The target is the alkyl hydroperoxide reductase AhpD from Alteromonas.

Target sequence: MTNALTPNYLYQHYPNIPTSLTSLVSEHTSDALPSKLIHLVRLLASQINNCEFCQNMHIQEALKDGDTLQRIDALPTWKSCLLFTEQEKQALLWTKTLTLLHENNNIADEYKDTLEAFGEQRFMALTTVILQINSWNRIAKGLGF

Starting binder: VDPDELLEKHRPKFKELARTLREKLGLSDSDIAFGLAMITSEEFPGIDKEPILRFVFSIVDEVERE

A model of the two together, with the target as the first chain:
């Protein structure tokens, strides 16, 4: 038996899903944040959600844009790693928090700290990137892509 | 057989798909690459992800330059 809800079938019969998700991260959103940071955010969320396809995708995107295997390999232990800037760590913390909503008692503090580190526009850009990747993780992992 | 050679035989088809995703669905280059990677992986389940992603990124780069 074949899985009838394949990637090609999704794009042909449910195009609202990819079109809506692409529109969440507009050109303005992509311009607000460094591309390397966006890749790290997407990779960390994909690691937390255990989406192997998405992990492979975002590793290769990060390398293509000039990040290093050293930083990529260190990402699962980002909190104690000196290879990441404090601003990068704040974004990764927010990524973990929004990906694992049920596990965090400090959301109000992290919301405040992340908003202060990025300002409203970049904070909302970061938040929409996290929403988008979590949705793709659910599709790719959930439908067995 | 060599996965790169197998994938290259299908480059014209996947270039046309990339154009369709851009023109009909309005996808960004990053989202085109993501969609192509999933569809290519579906069609060639025996090929590892790295050759597929390399192939897909080169297609998106080529179509972008057009």
């Amino acid at each position: 038996m074949t899985n009838a809800l394949t990637p090609n079938y999704l794009y042909q019969h449910y195009p609202n899903i990819p079109t809506s998700l692409t529109s969440l991260v507009s050109e303005h959103t992509s311009d607000a944040l460094p591309s390397k940071l966006i890749h790290l955010v997407r990779l960390l969320a994909s690691q937390i959600n255990n989406c192997e396809f998405c992990q492979n995708m975002h590793i290769q995107e990060a390398l293509k844009d000039g990040d290093t295997l050293q930083r990529i390999d260190a990402l699962p232990t980002w909190k104690s790693c000196l290879l990441f800037t404090e601003q990068e760590k704040q974004a990764l913390l927010w990524t973990k928090t929004l990906t694992l909503l049920h596990e965090n008692n400090n959301i109000a503090d992290e919301y405040k700290d992340t908003l202060e580190a990025f300002g409203e526009q970049r904070f909302m850009a970061l938040t929409t990137v996290i929403l988008q990747i979590n949705s793709w993780n659910r599709i790719a992992k959930g439908l067995g892509f | 057989v060599d996965p790169d050679e197998l994938l290259e035989k299908h480059r014209p088809k996947f270039k046309e798909l990339a154009r369709t995703l851009r023109e009909k669905l309005g996808l960004s280059d990053s989202d085109i690459a993501f969609g192509l990677a999933m569809i290519t992986s579906e069609e060639f389940p025996g090929i590892d992800k790295e050759p597929i992603l390399r192939f897909v990124f080169s297609i998106v780069d080529e179509v972008e330059r057009e």

All structures here are computer models of the complex, and the binding outcomes are predictions drawn from them, not measurements.

With F34M and L53F in place, the binder's predicted hold on the target tightened. In helix 2, M34 kept target M57 and W136 but gave up target F53 and C54. In helix 3, the new phenylalanine kept leucine's contacts with target N56, M57 and Q60 and also reached target F53. That aromatic pairing may have helped, though the two substitutions weren't tested separately. This became the running best.

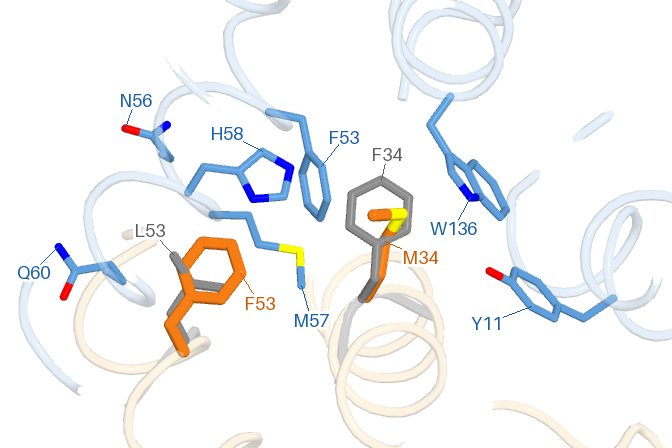
F34M and L53F near target F53, M57 and W136, with old side chains gray, new ones orange and target residues blue. Here and below, any dashes link polar atoms that lie close in one sampled model; the text follows the consensus of the predictions, so the two can differ.

Here's the deal with the G26A, L27M, F53L variant: it was predicted to bind far worse than the running best. In the binder's loop, A26 only grazed target T22, as glycine had, while M27 traded target T19 for Y11. Going back to leucine at binder position 53 removed the contact with target F53, so either the loop or helix 3 could have been responsible.

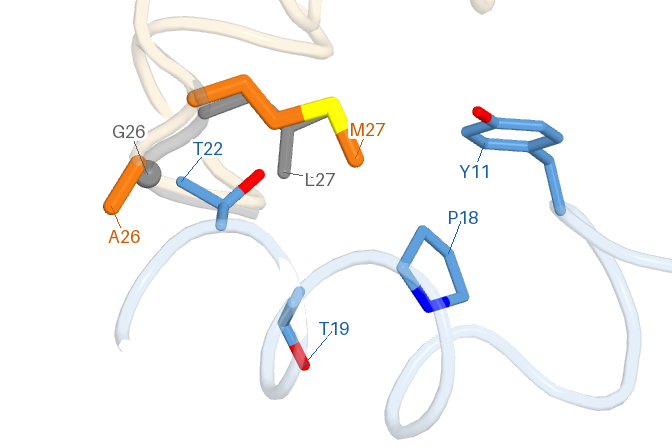
L27M and G26A with target Y11, P18, T19 and T22.

After I39L and F53E, the binder was predicted to bind more loosely. Its L39 stayed against target P7 and N8 but lost Y11. Its E53 kept the polar target residues N56 and Q60 and let go of the greasy ones, F53 and M57. A carboxylate is costly to bury, so it plausibly suited that patch poorly.

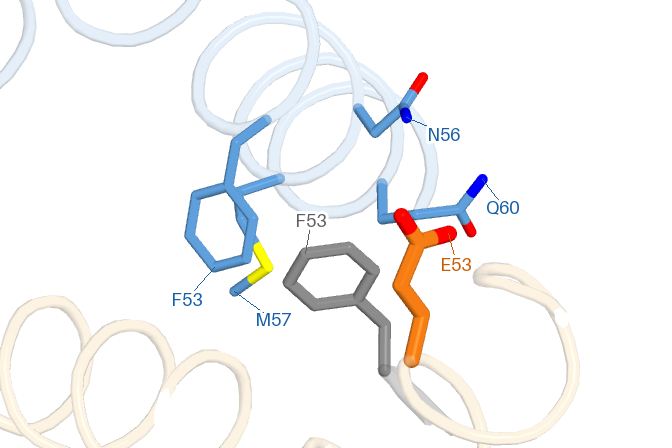
F53E with target F53, N56, M57 and Q60.

Given L25K and F57Y, the modeled grip loosened a great deal. Binder L25, in helix 1, had rested on target P15, whereas lysine merely brushed that area. In helix 3, F57 had lain against target Q60, E61 and K64, but tyrosine hardly met the surface, perhaps because its hydroxyl didn't fit. The binder's loop also lost contacts with target T22.

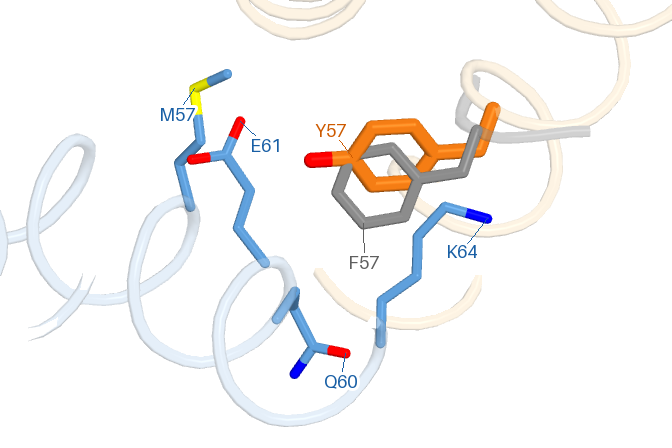
F57Y with target M57, Q60, E61 and K64.

As for the D31P, E42D variant, it was predicted to bind worse. Both substitutions removed hydrogen bonds from helix 2. Proline still touched target T22 but couldn't bond to it as aspartate had. The shorter D42 kept target P7 and lost the bonds to T6 and the N8 backbone, suggesting that glutamate's reach mattered.

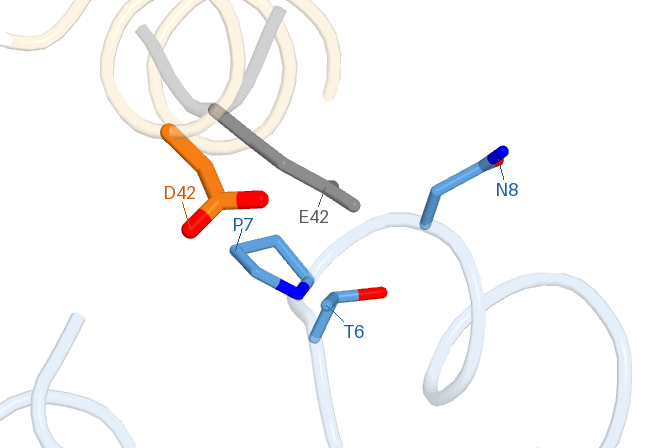
E42D with target T6, P7 and N8.

Following G26L and F53R, binding was expected to be weaker. Leucine made no more of target T22 than glycine had. Binder R53 lay along target N56 and M57 but lost F53 and Q60, and binder K49 lost its packing too. Arginine's flexible, charged side chain was probably a poor stand-in for the ring.

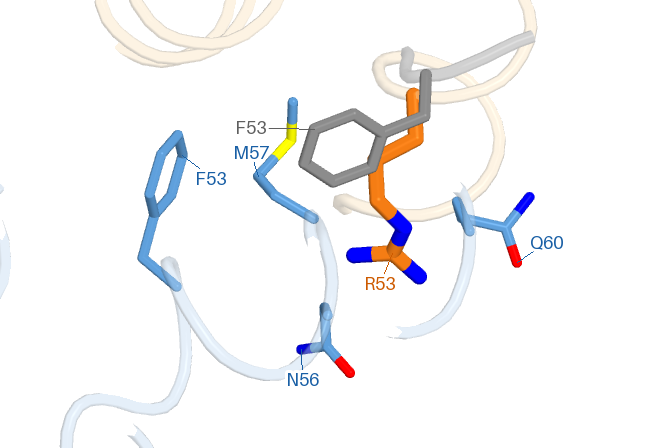
F53R with target F53, N56, M57 and Q60.

With L21W, L27R and M38K, the predicted hold became far weaker. The binder couldn't be placed reliably, so there were no new contacts to read. Previously, its L21 had met target Y11, L27 had covered target P18, T19 and T22, and M38 had nestled among target P7, F53, W136 and F145. Putting a charge in that hydrophobic cluster was one likely problem.

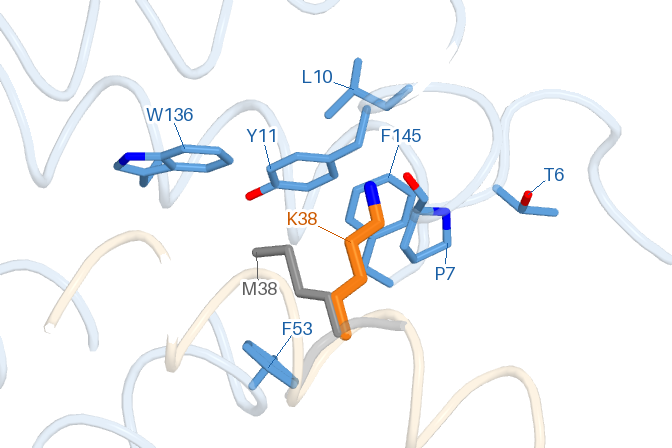
M38K, with the variant laid onto the earlier design's pose, near target P7, Y11, F53, W136 and F145.

The story with the L25E, D31K variant was that it was predicted to bind far worse. Again the binding position was too uncertain to interpret. The substitutions put a charge where leucine had touched target P15 and reversed the charge of the residue hydrogen-bonded to target T22. Either could have unsettled the interface.

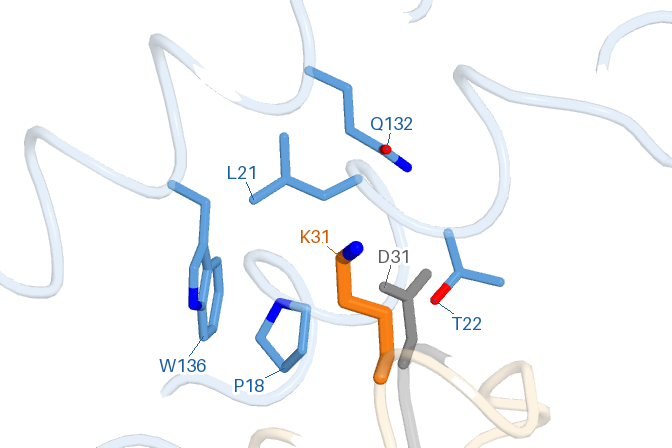
D31K with target P18, L21, T22, Q132 and W136.

After L27A and F53E, the binder was expected to bind much more loosely. Alanine was too short to cover target P18 and T19, and the hydrogen bonds from binder S28 and D31 to target T22 disappeared. Binder E53 again met only target N56 and Q60. The predicted drop exceeded that of the earlier F53E variant, hinting that L27 anchored the loop.

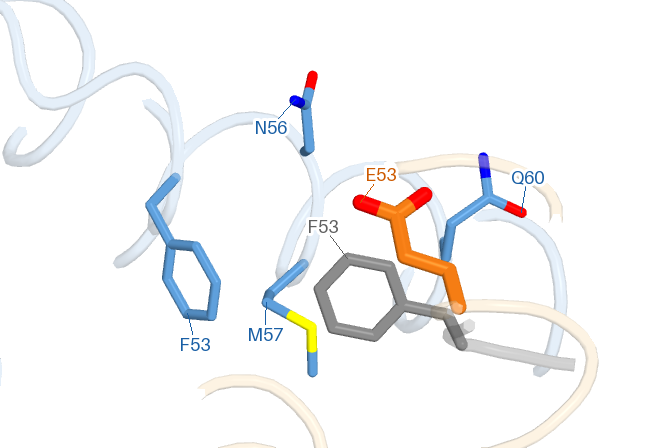
F53E with target F53, N56, M57 and Q60.

Once L25F, M38F and F53L were in, the modeled hold slackened. Binder F25 sat on target P15 as leucine had, and F38 kept methionine's partners while adding target A140. Binder L53 again missed target F53, and M34 came off target M57. Those losses may have outweighed any benefit from the larger residue at 38.

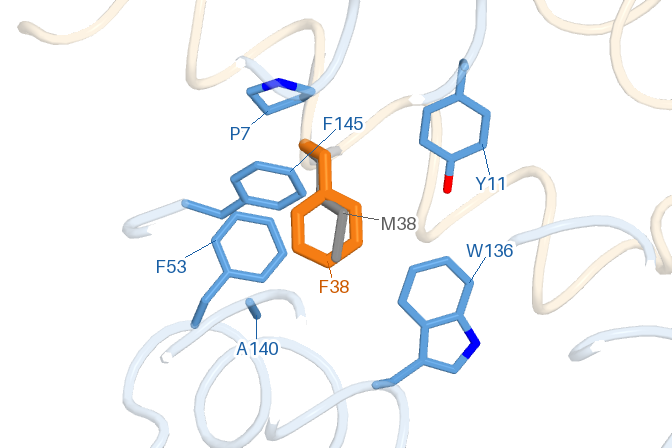
M38F with target P7, Y11, F53, W136, A140 and F145.

For the M34L, F53W, F57W variant, the prediction was worse binding. Binder L34 added target F53 to methionine's contacts, but W53 lost target Q60, and W57 only skimmed target E61 and K64. Farther off, binder E42 lost its hydrogen bonds. The bulky indoles may have nudged the whole binder out of position.

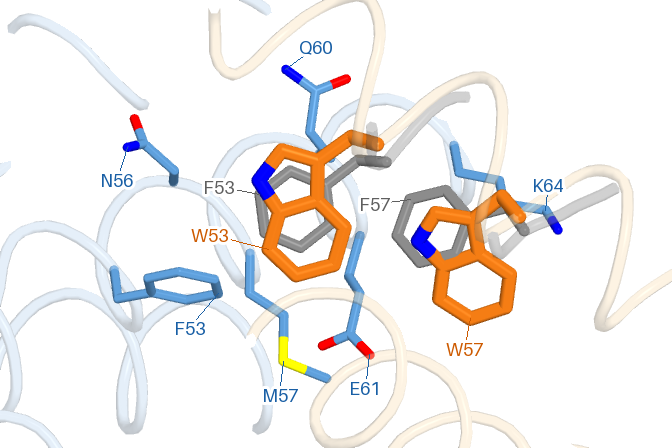
F53W and F57W with target F53, N56, M57, Q60, E61 and K64.

Following L27F, E42D and F53V, the computed binding was much weaker. Binder F27 added target Y11 to leucine's partners, and V53 touched the same residues as phenylalanine. D42 again failed to hydrogen-bond to target T6 and N8, while binder L25, I39 and K49 each lost packing. The contacts didn't fully explain so large a drop.

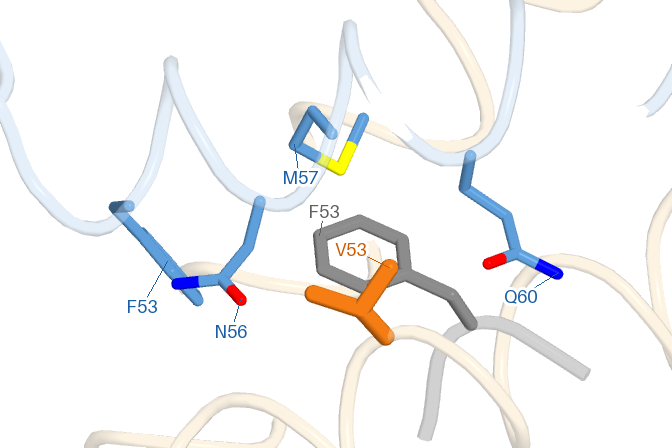
F53V with target F53, N56, M57 and Q60.

With L21A, L27M and D61E, the predicted grip loosened sharply. Binder A21 no longer reached target Y11, and M27 moved toward that tyrosine, abandoning target P18 and T19. In helix 3, E61 preserved the salt bridge to target K64, so the lost leucine packing seemed the likelier cause.

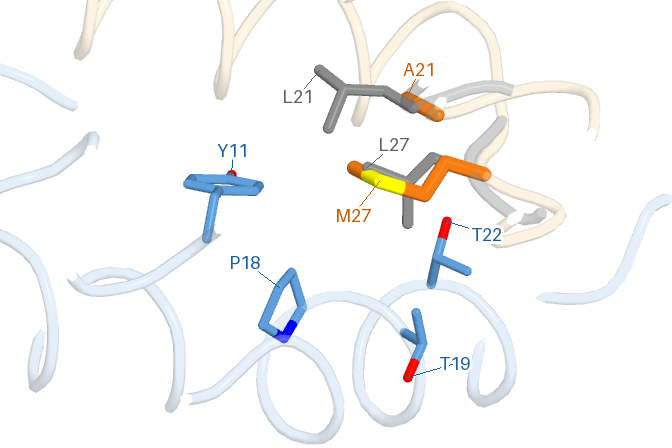
L27M and L21A with target Y11, P18, T19 and T22.

Here's how the L25N, G26E variant came out: it was predicted to bind worse. Binder N25 exchanged packing on target P15 for a backbone hydrogen bond to target T19, and E26 stayed at the fringe of target T22. The new bond may not have repaid the lost hydrophobic contact, or the loop may have needed glycine's flexibility.

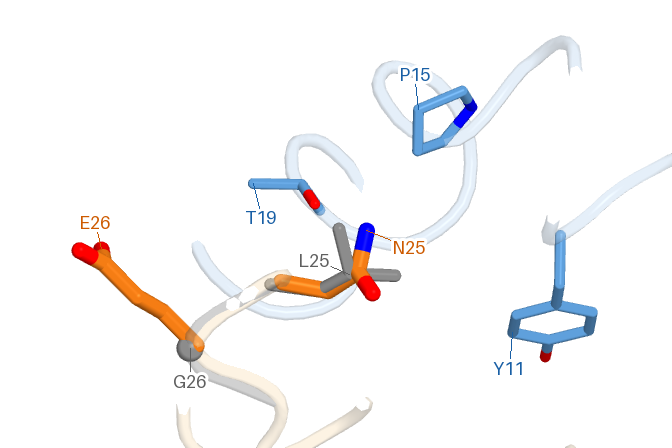
L25N and G26E with target Y11, P15 and T19.

After S30A and F53V, the binder was expected to hold on more loosely. Alanine, in helix 2, couldn't make serine's hydrogen bond to target E61. Valine again kept phenylalanine's partners, though presumably with less surface against them, while binder K49 lost target N56 and F57 lost target K64.

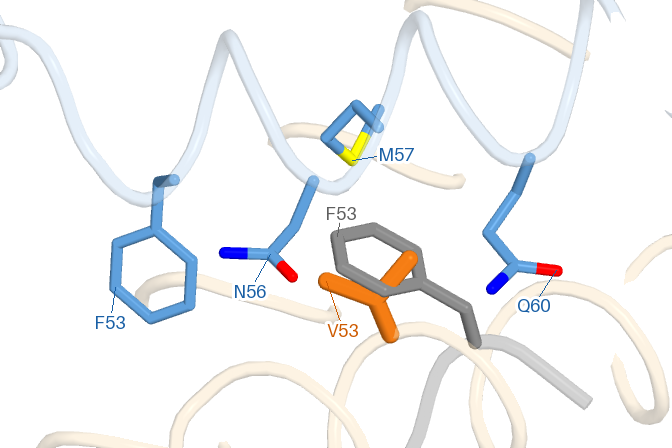
F53V with target F53, N56, M57 and Q60.

With A37G, I39F and K49L present, the predicted hold tightened. In helix 2, G37 largely withdrew from target F53, and F39 kept isoleucine's contacts with target P7, N8 and Y11. In helix 3, L49 added target E52 to F53 and N56. Binder S30 gained a hydrogen bond to target R42, and D31 gained bonds to target Q132 and W136, although L25 left target P15 and E42 stopped packing against target T6. Larger nonpolar surfaces and a slightly closer fit may have helped, but no substitution could be credited alone. All three were kept.

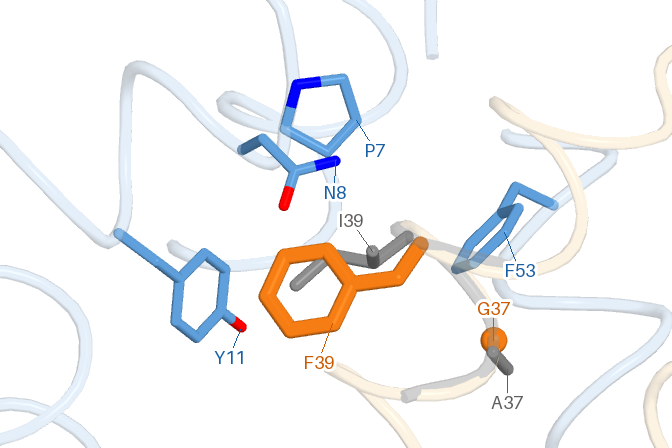
I39F and A37G with target P7, N8, Y11 and F53.

That variant was the best overall. Carrying F34M, A37G, I39F, K49L and L53F, it had a confidently modeled interface and was predicted to bind far better than the starting binder.

Final binder: VDPDELLEKHRPKFKELARTLREKLGLSDSDIAMGLGMFTSEEFPGIDLEPIFRFVFSIVDEVERE

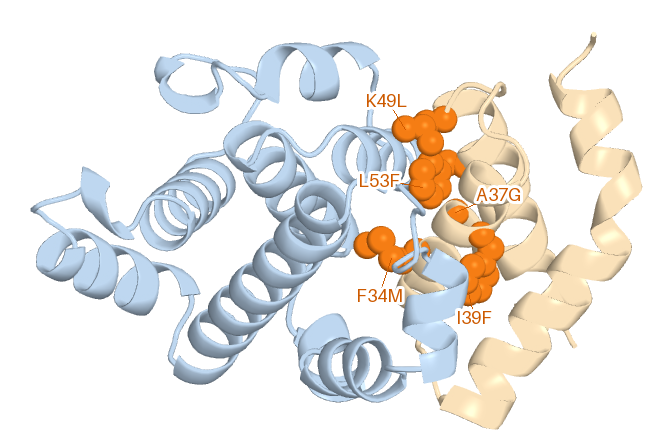
The whole final complex, with the target pale blue, the binder pale orange and side chains that differ from the start as orange spheres.

So what does this target want? Every variant combined substitutions, so these preferences are inferences. The predictions favored a hydrophobic center, with binder M34 and M38 against target F53 and W136, and binder L49, F53 and F57 along the target helix from E52 to K64. Phenylalanine looked best at 53 and 57. Binder L21 and F39 covered target Y11, while L25 and L27 covered the region around target T19, joined by a small G26.

Around that center, the predictions favored specific polar partners: binder S30 for target R42 and E61, D31 for target T22, Q132 and W136, a full-length E42 for target N8, and an acid at 61 for target K64. They went against variants that put charges at binder positions 25, 27, 38 or 53, trimmed the leucines at 21 or 27, enlarged the rings at 53 or 57, or removed the hydrogen bonds at 30, 31 or 42.